# Reshaping a nanobody interface against Cas2

The target was the bacterial CRISPR-associated protein Cas2: MASSKIVSYDLCAPGKDYKDLIDFIKSYSVWARVTESTWIIGTDETCVSLRDKLKQYTDSNDRLFVAALTEEAAWYNVKCDTDYLRNNL

The starting binder was a nanobody (VHH) of 119 residues: QVQLVESGGGLVQAGGSLRLSCAASGSDTNFDFEGWYRQAPGKQRELVAAIVDGTSLLYADSVKGRFTISRDNAKNTVYLQMNSLKPGDTAVYYCNLKKEIGYVPLPYWGQGTQVTVSS

The two are predicted to dock like this:
């Protein structure tokens, strides 16, 4: 059963190319880039499983947070299409 | 508008090979994601292989070393070369091409092509 997860990160390595992390996130069928560092991902994976996969694209100084969503949300001036966001919480 | 034509499926013996093709046509055929998913009876659709942003190649663990995704820019066609096929590869395979619009994906799906691997 697919559900939506919120992913937030701090990427702390200057000069490191985090393109592989971004490309991995974009390999999911449902994703939205809410801010530069915050994404929604639709997946039936657990938060632990998703975090472990994302961690492979990070360094020891980077920070990751993954949580499941329960549909209630609010936003202001987000980067992504808000109809899409509303429909995938 | 974008239209997708899938081809190359069929019945093959275990150990054999098939090449799936997904040809895109229409007014804007630049895609940010080009990939293949598969769905076996009674199972969830799963990613098989993808080209992301034209540069990153992703493969499901179950197909690494056996399947290769590639793109022919001149023909606007994405290929999935499937070697050393196993009965467990039997599924309907779907081409999925996506554009990024407004920081979200806009997907286009093929109709699906059956791949059956007999033992």

The site on Cas2 included a helical face bearing K19, D20, D23, K26 and S27, a loop at Y28 and S29, and a strand carrying W31, A32 and R33. It extended to the loop residues K79, C80 and D81 and the helical residue Y84. The nanobody's CDR1 and CDR2 loops met the helical face, while CDR3 reached across the strand toward D81 and Y84.

All structures and binding effects described here were computed, not measured. Residues are numbered sequentially along each chain, without an antibody numbering scheme. Every replacement was made in the nanobody, and each step was built on and compared with the best design so far, called the template.

## Step 1. V104A

Shortening V104 in CDR3 to alanine was predicted to be damaging. Valine had packed against target A32, D81 and Y84, whereas alanine no longer reached D81. Elsewhere, binder T55 lost its hydrogen bond to target K19, although binder F33 and K98 gained contacts with target K26. Valine's branched side chain probably filled this space better than a lone methyl group. The template was unchanged.

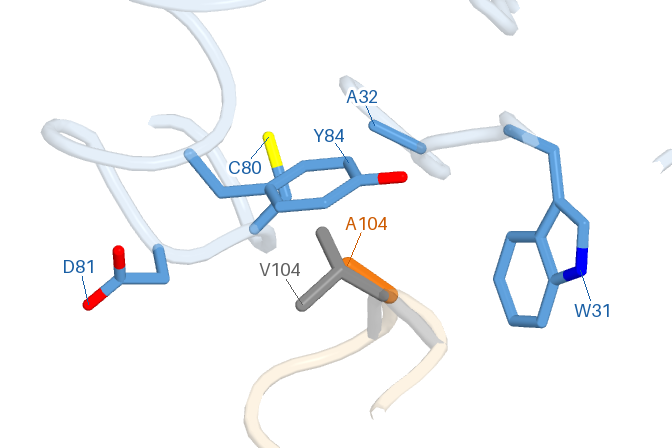
V104A is shown beside target W31, A32, C80, D81 and Y84, with the old side chain gray, the new one orange and target residues blue. In every panel, a dashed line is a polar contact in that particular model; the description keeps to bonds found in a majority of the models.

## Step 2. F33A/T55W/L58W

This combination was predicted to be severely damaging, and no reliable complex emerged. In the template, F33 of CDR1 rested on target S27, while in CDR2, T55 hydrogen-bonded to target K19 and L58 only grazed the surface. Removing one ring and adding two bulky ones may have spoiled the fit, but the individual effects could not be separated.

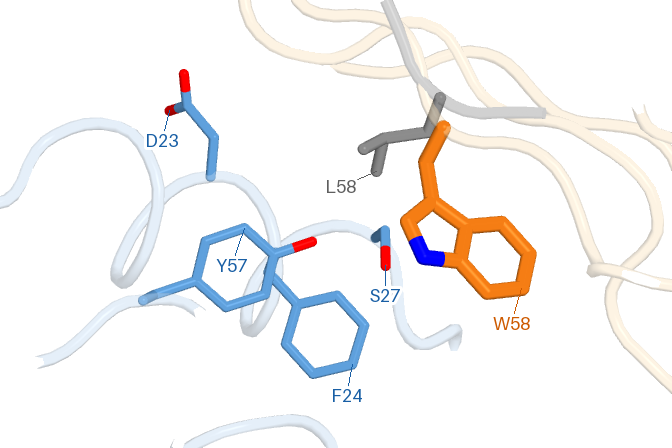
L58W is shown with target D23, F24, S27 and Y57.

## Step 3. S56N

Asparagine at CDR2 position 56 was predicted to be tolerated, with no appreciable change. It preserved serine's packing and hydrogen bond with target D23, and its longer amide side chain also bonded to target D20. Binder Q44 gained contact with target D44, but binder T55 lost its bond to target K19. Gains and losses may have balanced, and the template kept serine.

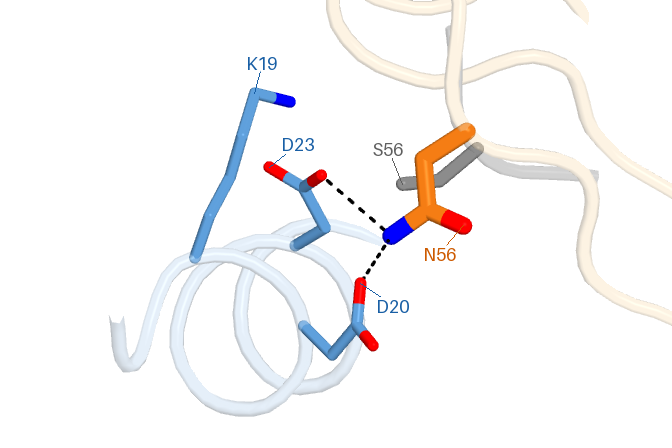
S56N is shown with target K19, D20 and D23.

## Step 4. G102D/V104G

These CDR3 replacements were predicted to be highly damaging, leaving the binding position uncertain. G102 had formed a backbone-to-backbone hydrogen bond with target D81, so aspartate here risked bringing like charges together. Glycine at 104 removed the side chain that had packed on target A32, D81 and Y84. Either could have contributed, and neither was kept.

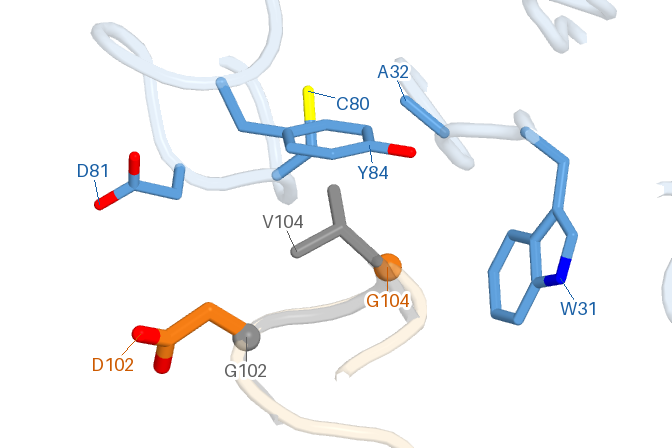
G102D and V104G are shown with target W31, A32, C80, D81 and Y84.

## Step 5. D53W/S56D/L58D

Severe damage was predicted for this CDR2 variant, which could not be placed confidently on Cas2. Binder D53 had formed a salt bridge with target K19 while lying near the like-charged target D23. Binder S56 had hydrogen-bonded to that same aspartate. New carboxylates at 56 and 58 plausibly repelled D23, although the bulk of tryptophan could also have interfered. The template stood.

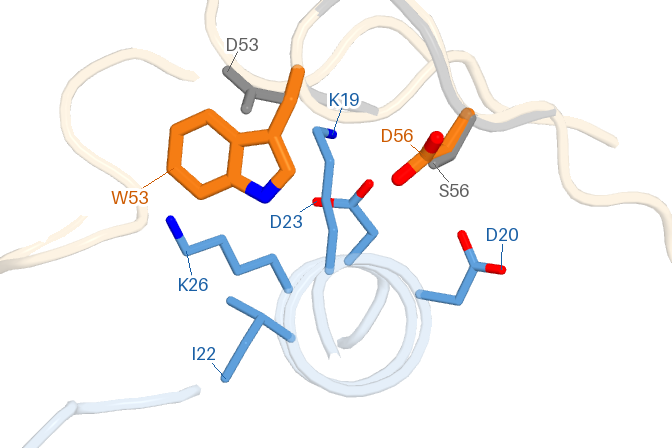
D53W and S56D are shown with target K19, D20, I22, D23 and K26, with the variant laid onto the template's pose.

## Step 6. T55V/Y103V/V104E

Together these replacements were predicted to be strongly damaging, and no dependable pose was found. Y103 of CDR3 had packed on target R33, K79 and C80, hydrogen-bonded to K79 and paired its backbone with that of R33. Valine offered far less packing surface. The variant also lacked the T55 hydroxyl and placed an acid where V104 had touched target D81, so several causes were possible. It was set aside.

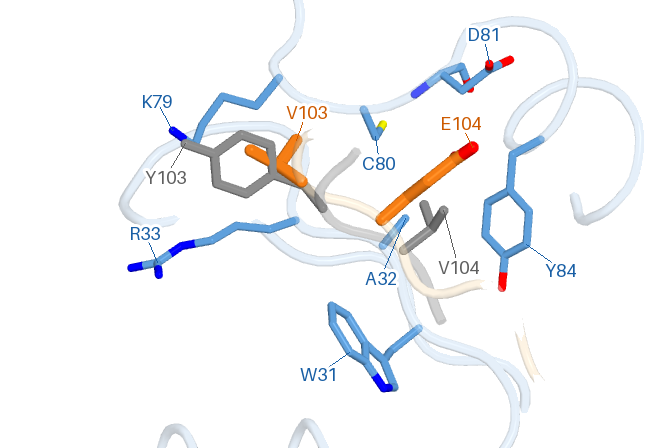
Y103V and V104E are shown with target W31, A32, R33, K79, C80, D81 and Y84.

## Step 7. E100K/Y103R

Introducing these positive charges into CDR3 was predicted to be severely damaging, with no convincing complex. Binder E100 had formed a salt bridge with target K26 and packed on target W31. Lysine reversed its charge, while arginine at 103 replaced a ring lying against target R33 and K79. Repulsion at either site was a reasonable explanation, and the template kept both original residues.

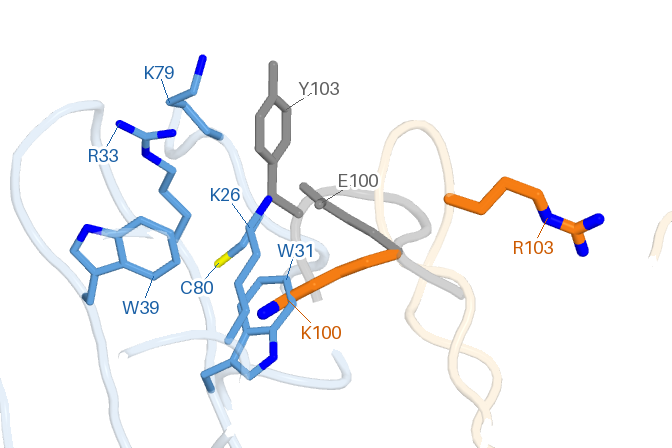
E100K and Y103R are shown with target K26, W31, R33, W39, K79 and C80, with the variant laid onto the template's pose.

## Step 8. T55S/G102L/Y103F

This set was predicted to be tolerated, performing about as well as the template. Binder F103 retained the packing and backbone bond of tyrosine, losing only the hydrogen bond to target K79. Binder L102 kept the backbone bond to target D81 and added packing there, while binder S55 no longer bonded to target K19. The ring at 103 therefore seemed more important than its hydroxyl, although the leucine may have masked a loss. None was carried forward.

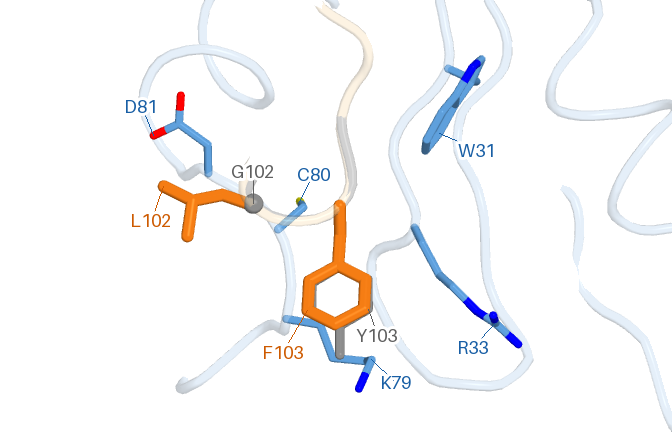
G102L and Y103F are shown with target W31, R33, K79, C80 and D81.

## Step 9. F33L/D53S/K98Q

The combined effect of these replacements was predicted to be advantageous. In CDR2, S53 hydrogen-bonded to target D23, where aspartate had presented a like charge. The salt bridge to target K19 disappeared, but binder S56 gained a hydrogen bond to that lysine. Binder L33 still packed on target S27, whereas Q98 in CDR3 lost lysine's bond to the backbone of target Y28.

Relief of repulsion near D23 was a plausible source of the gain, though D53S was not tested alone. The whole variant became the template.

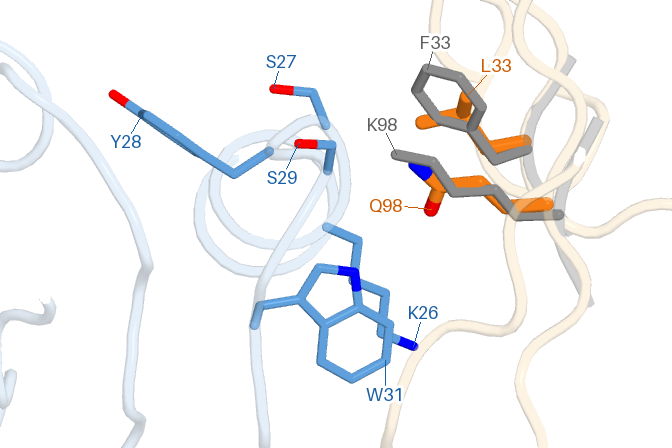
F33L and K98Q are shown with target K26, S27, Y28, S29 and W31.

## Step 10. S53A/L58G/P105T

This variant was predicted to be heavily damaging. Binder A53 could not keep serine's hydrogen bond to target D23, and G58 made no steady contact. In CDR3, P105 had packed on target W31 and Y84. Threonine packed on target V30 and W31 and made backbone hydrogen bonds to W31 and Y84.

However, binder G102 and V104 lost their contacts with target D81, and binder Y103 lost its bond to target K79. The new bonds may have come at the cost of a shifted loop. The template was retained.

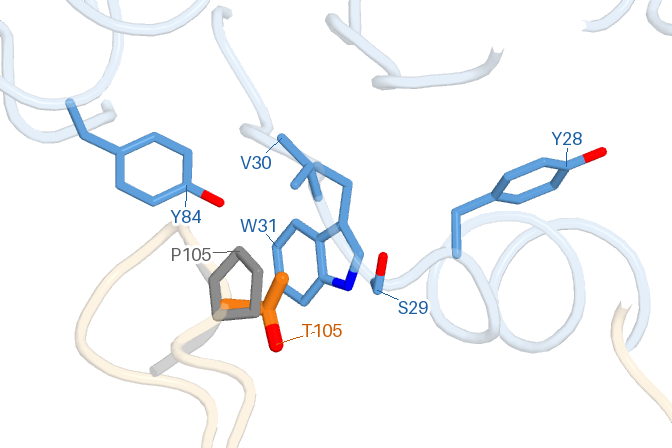
P105T is shown with target Y28, S29, V30, W31 and Y84.

## Step 11. L58P/P105G

Exchanging these residues was predicted to be damaging. Binder G105 gained backbone hydrogen bonds to target W31 and Y84 but lacked proline's packing. Binder P58 made no lasting contact, and binder S53, T55 and S56 lost hydrogen bonds to target D23 or K19. New contacts from binder L57 and Q98 did not make up the difference. Proline may have distorted CDR2, or glycine loosened CDR3, and neither was adopted.

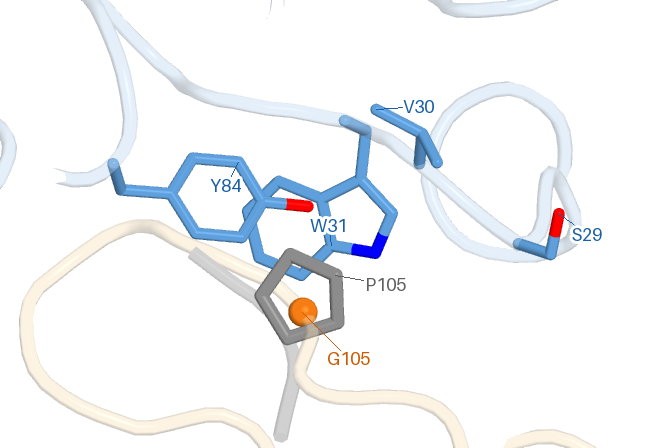
P105G is shown with target S29, V30, W31 and Y84.

## Step 12. L33F/G102M

Restoring F33 while introducing M102 was predicted to be advantageous. Phenylalanine packed on target S27, as leucine had. Methionine preserved the backbone bond to target D81 and added side-chain packing that glycine could not supply. Binder V52 also gained contact with target S27, and binder Q44 hydrogen-bonded to target D44. Fuller packing offered a likely explanation, but the credit could not be divided. Both replacements entered the template.

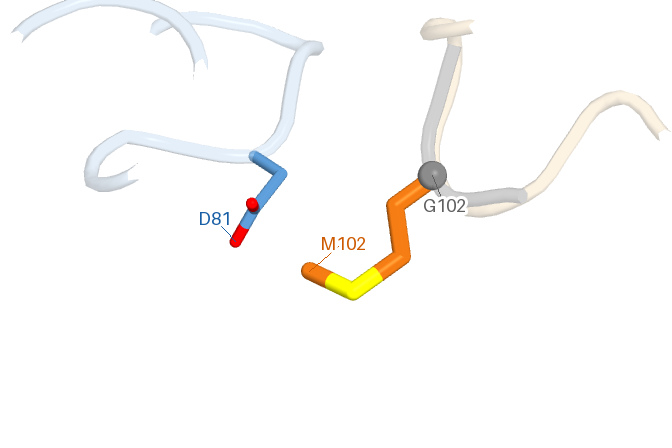
G102M is shown with target D81.

## Step 13. Q98R

Arginine at CDR3 position 98 was predicted to be advantageous on its own. Glutamine had only brushed the target, whereas arginine hydrogen-bonded to the backbones of target K26 and Y28 and packed on target S29. Its long side chain ends in a guanidinium group, well suited to donating bonds to several carbonyl oxygens. This apparently outweighed the loss of the bond between binder Q44 and target D44, and R98 joined the template.

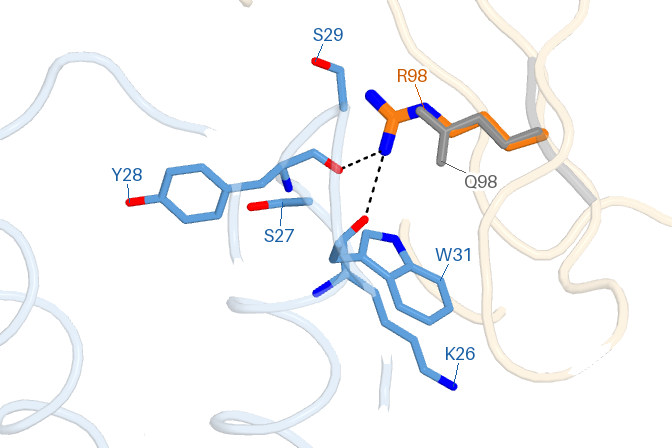
Q98R is shown with target K26, S27, Y28, S29 and W31.

## Step 14. F33T/R98K/M102Y

The prediction for this combination was strongly damaging. Binder T33 lost the packing on target S27, and K98 touched target S29 without arginine's hydrogen bonds. Binder Y102 made the same kinds of contact with target D81 as methionine. The binder's framework residue Y37 gained contacts with target S27 and S29, but these evidently did not compensate. The losses at 33 and 98 were the likelier causes, and the template stayed as it was.

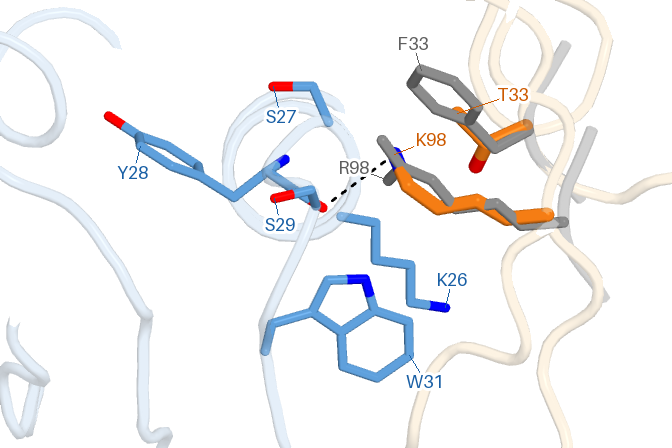
F33T and R98K are shown with target K26, S27, Y28, S29 and W31.

## Step 15. Y103E/V104Q/P105W

Rewriting this stretch of CDR3 was predicted to be severely damaging and yielded no trustworthy pose. The original residues had covered the target strand from W31 to R33, together with K79, C80, D81 and Y84. Glutamate might have seemed a match for target R33 and K79, but it removed the aromatic ring, while its neighbors became more polar or much larger. Disrupted packing was the probable result, and the variant was dropped.

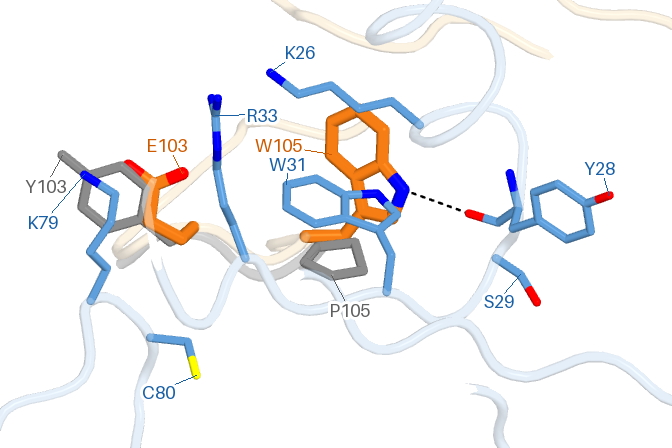
Y103E and P105W are shown with target K26, Y28, S29, W31, R33, K79 and C80.

## Step 16. R98K

Lysine alone at position 98 was predicted to be damaging. It kept the hydrogen bond to the backbone of target Y28 but lost the bond to target K26 and the packing on target S29. Because the charge was unchanged, arginine's advantage probably lay in its shape and bonding capacity. The penalty was smaller than in step 14, suggesting that F33T, M102Y or both had added to that loss. The template kept R98.

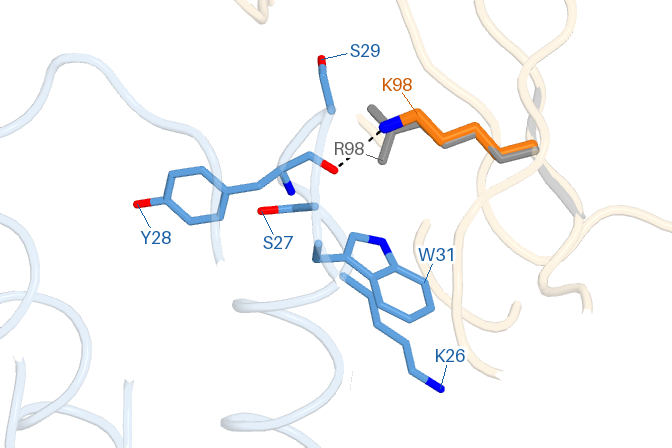
R98K is shown with target K26, S27, Y28, S29 and W31.

## Step 17. E100D/P105L

These CDR3 replacements were predicted to be highly damaging, and the complex could not be modelled with confidence. Aspartate kept the charge of E100 but may have been too short to bridge to target K26. Leucine was still nonpolar but lacked the rigid ring that P105 had set against target W31 and Y84. Their effects could not be distinguished, and neither was kept.

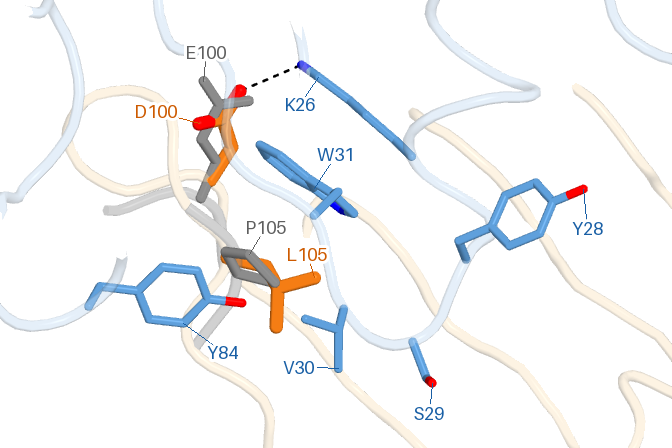
E100D and P105L are shown with target K26, Y28, S29, V30, W31 and Y84.

## The resulting design

The best design was the template from step 13, which differed from the start by D53S/K98R/G102M. It was predicted to be far better than the starting nanobody, and its interface was modelled with confidence.

Its sequence was: QVQLVESGGGLVQAGGSLRLSCAASGSDTNFDFEGWYRQAPGKQRELVAAIVSGTSLLYADSVKGRFTISRDNAKNTVYLQMNSLKPGDTAVYYCNLRKEIMYVPLPYWGQGTQVTVSS

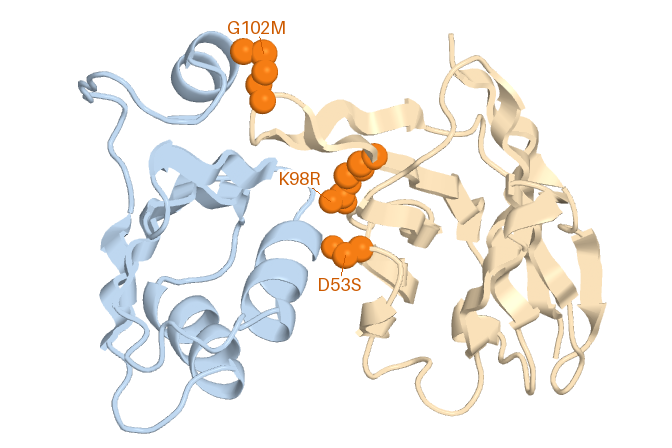
The whole final complex is shown with Cas2 pale blue, the nanobody pale orange and the side chains that differ from the start as orange spheres.

## What the predictions favored against Cas2

CDR3 carried much of the interface. The predictions favored arginine at binder position 98 for bonding to the backbones of target K26 and Y28, and glutamate at 100 opposite target K26. Position 102 accommodated a long nonpolar side chain against target D81, with methionine in the best design. An aromatic ring at 103, valine at 104 and proline at 105 completed the packing along the target strand and its neighbors.

On the helical face, the favored design placed a large nonpolar residue at binder position 33 and valine at 52 against target S27. Small, neutral hydrogen-bonding residues at 53, 55 and 56 suited target K19 and D23.

The predictions disfavored shrinking V104 or substituting lysine for R98, both tested singly. Evidence from combined replacements also argued against acids near target D23 or D81, positive charges at binder positions 100 and 103, and giving up P105, even in exchange for new backbone hydrogen bonds.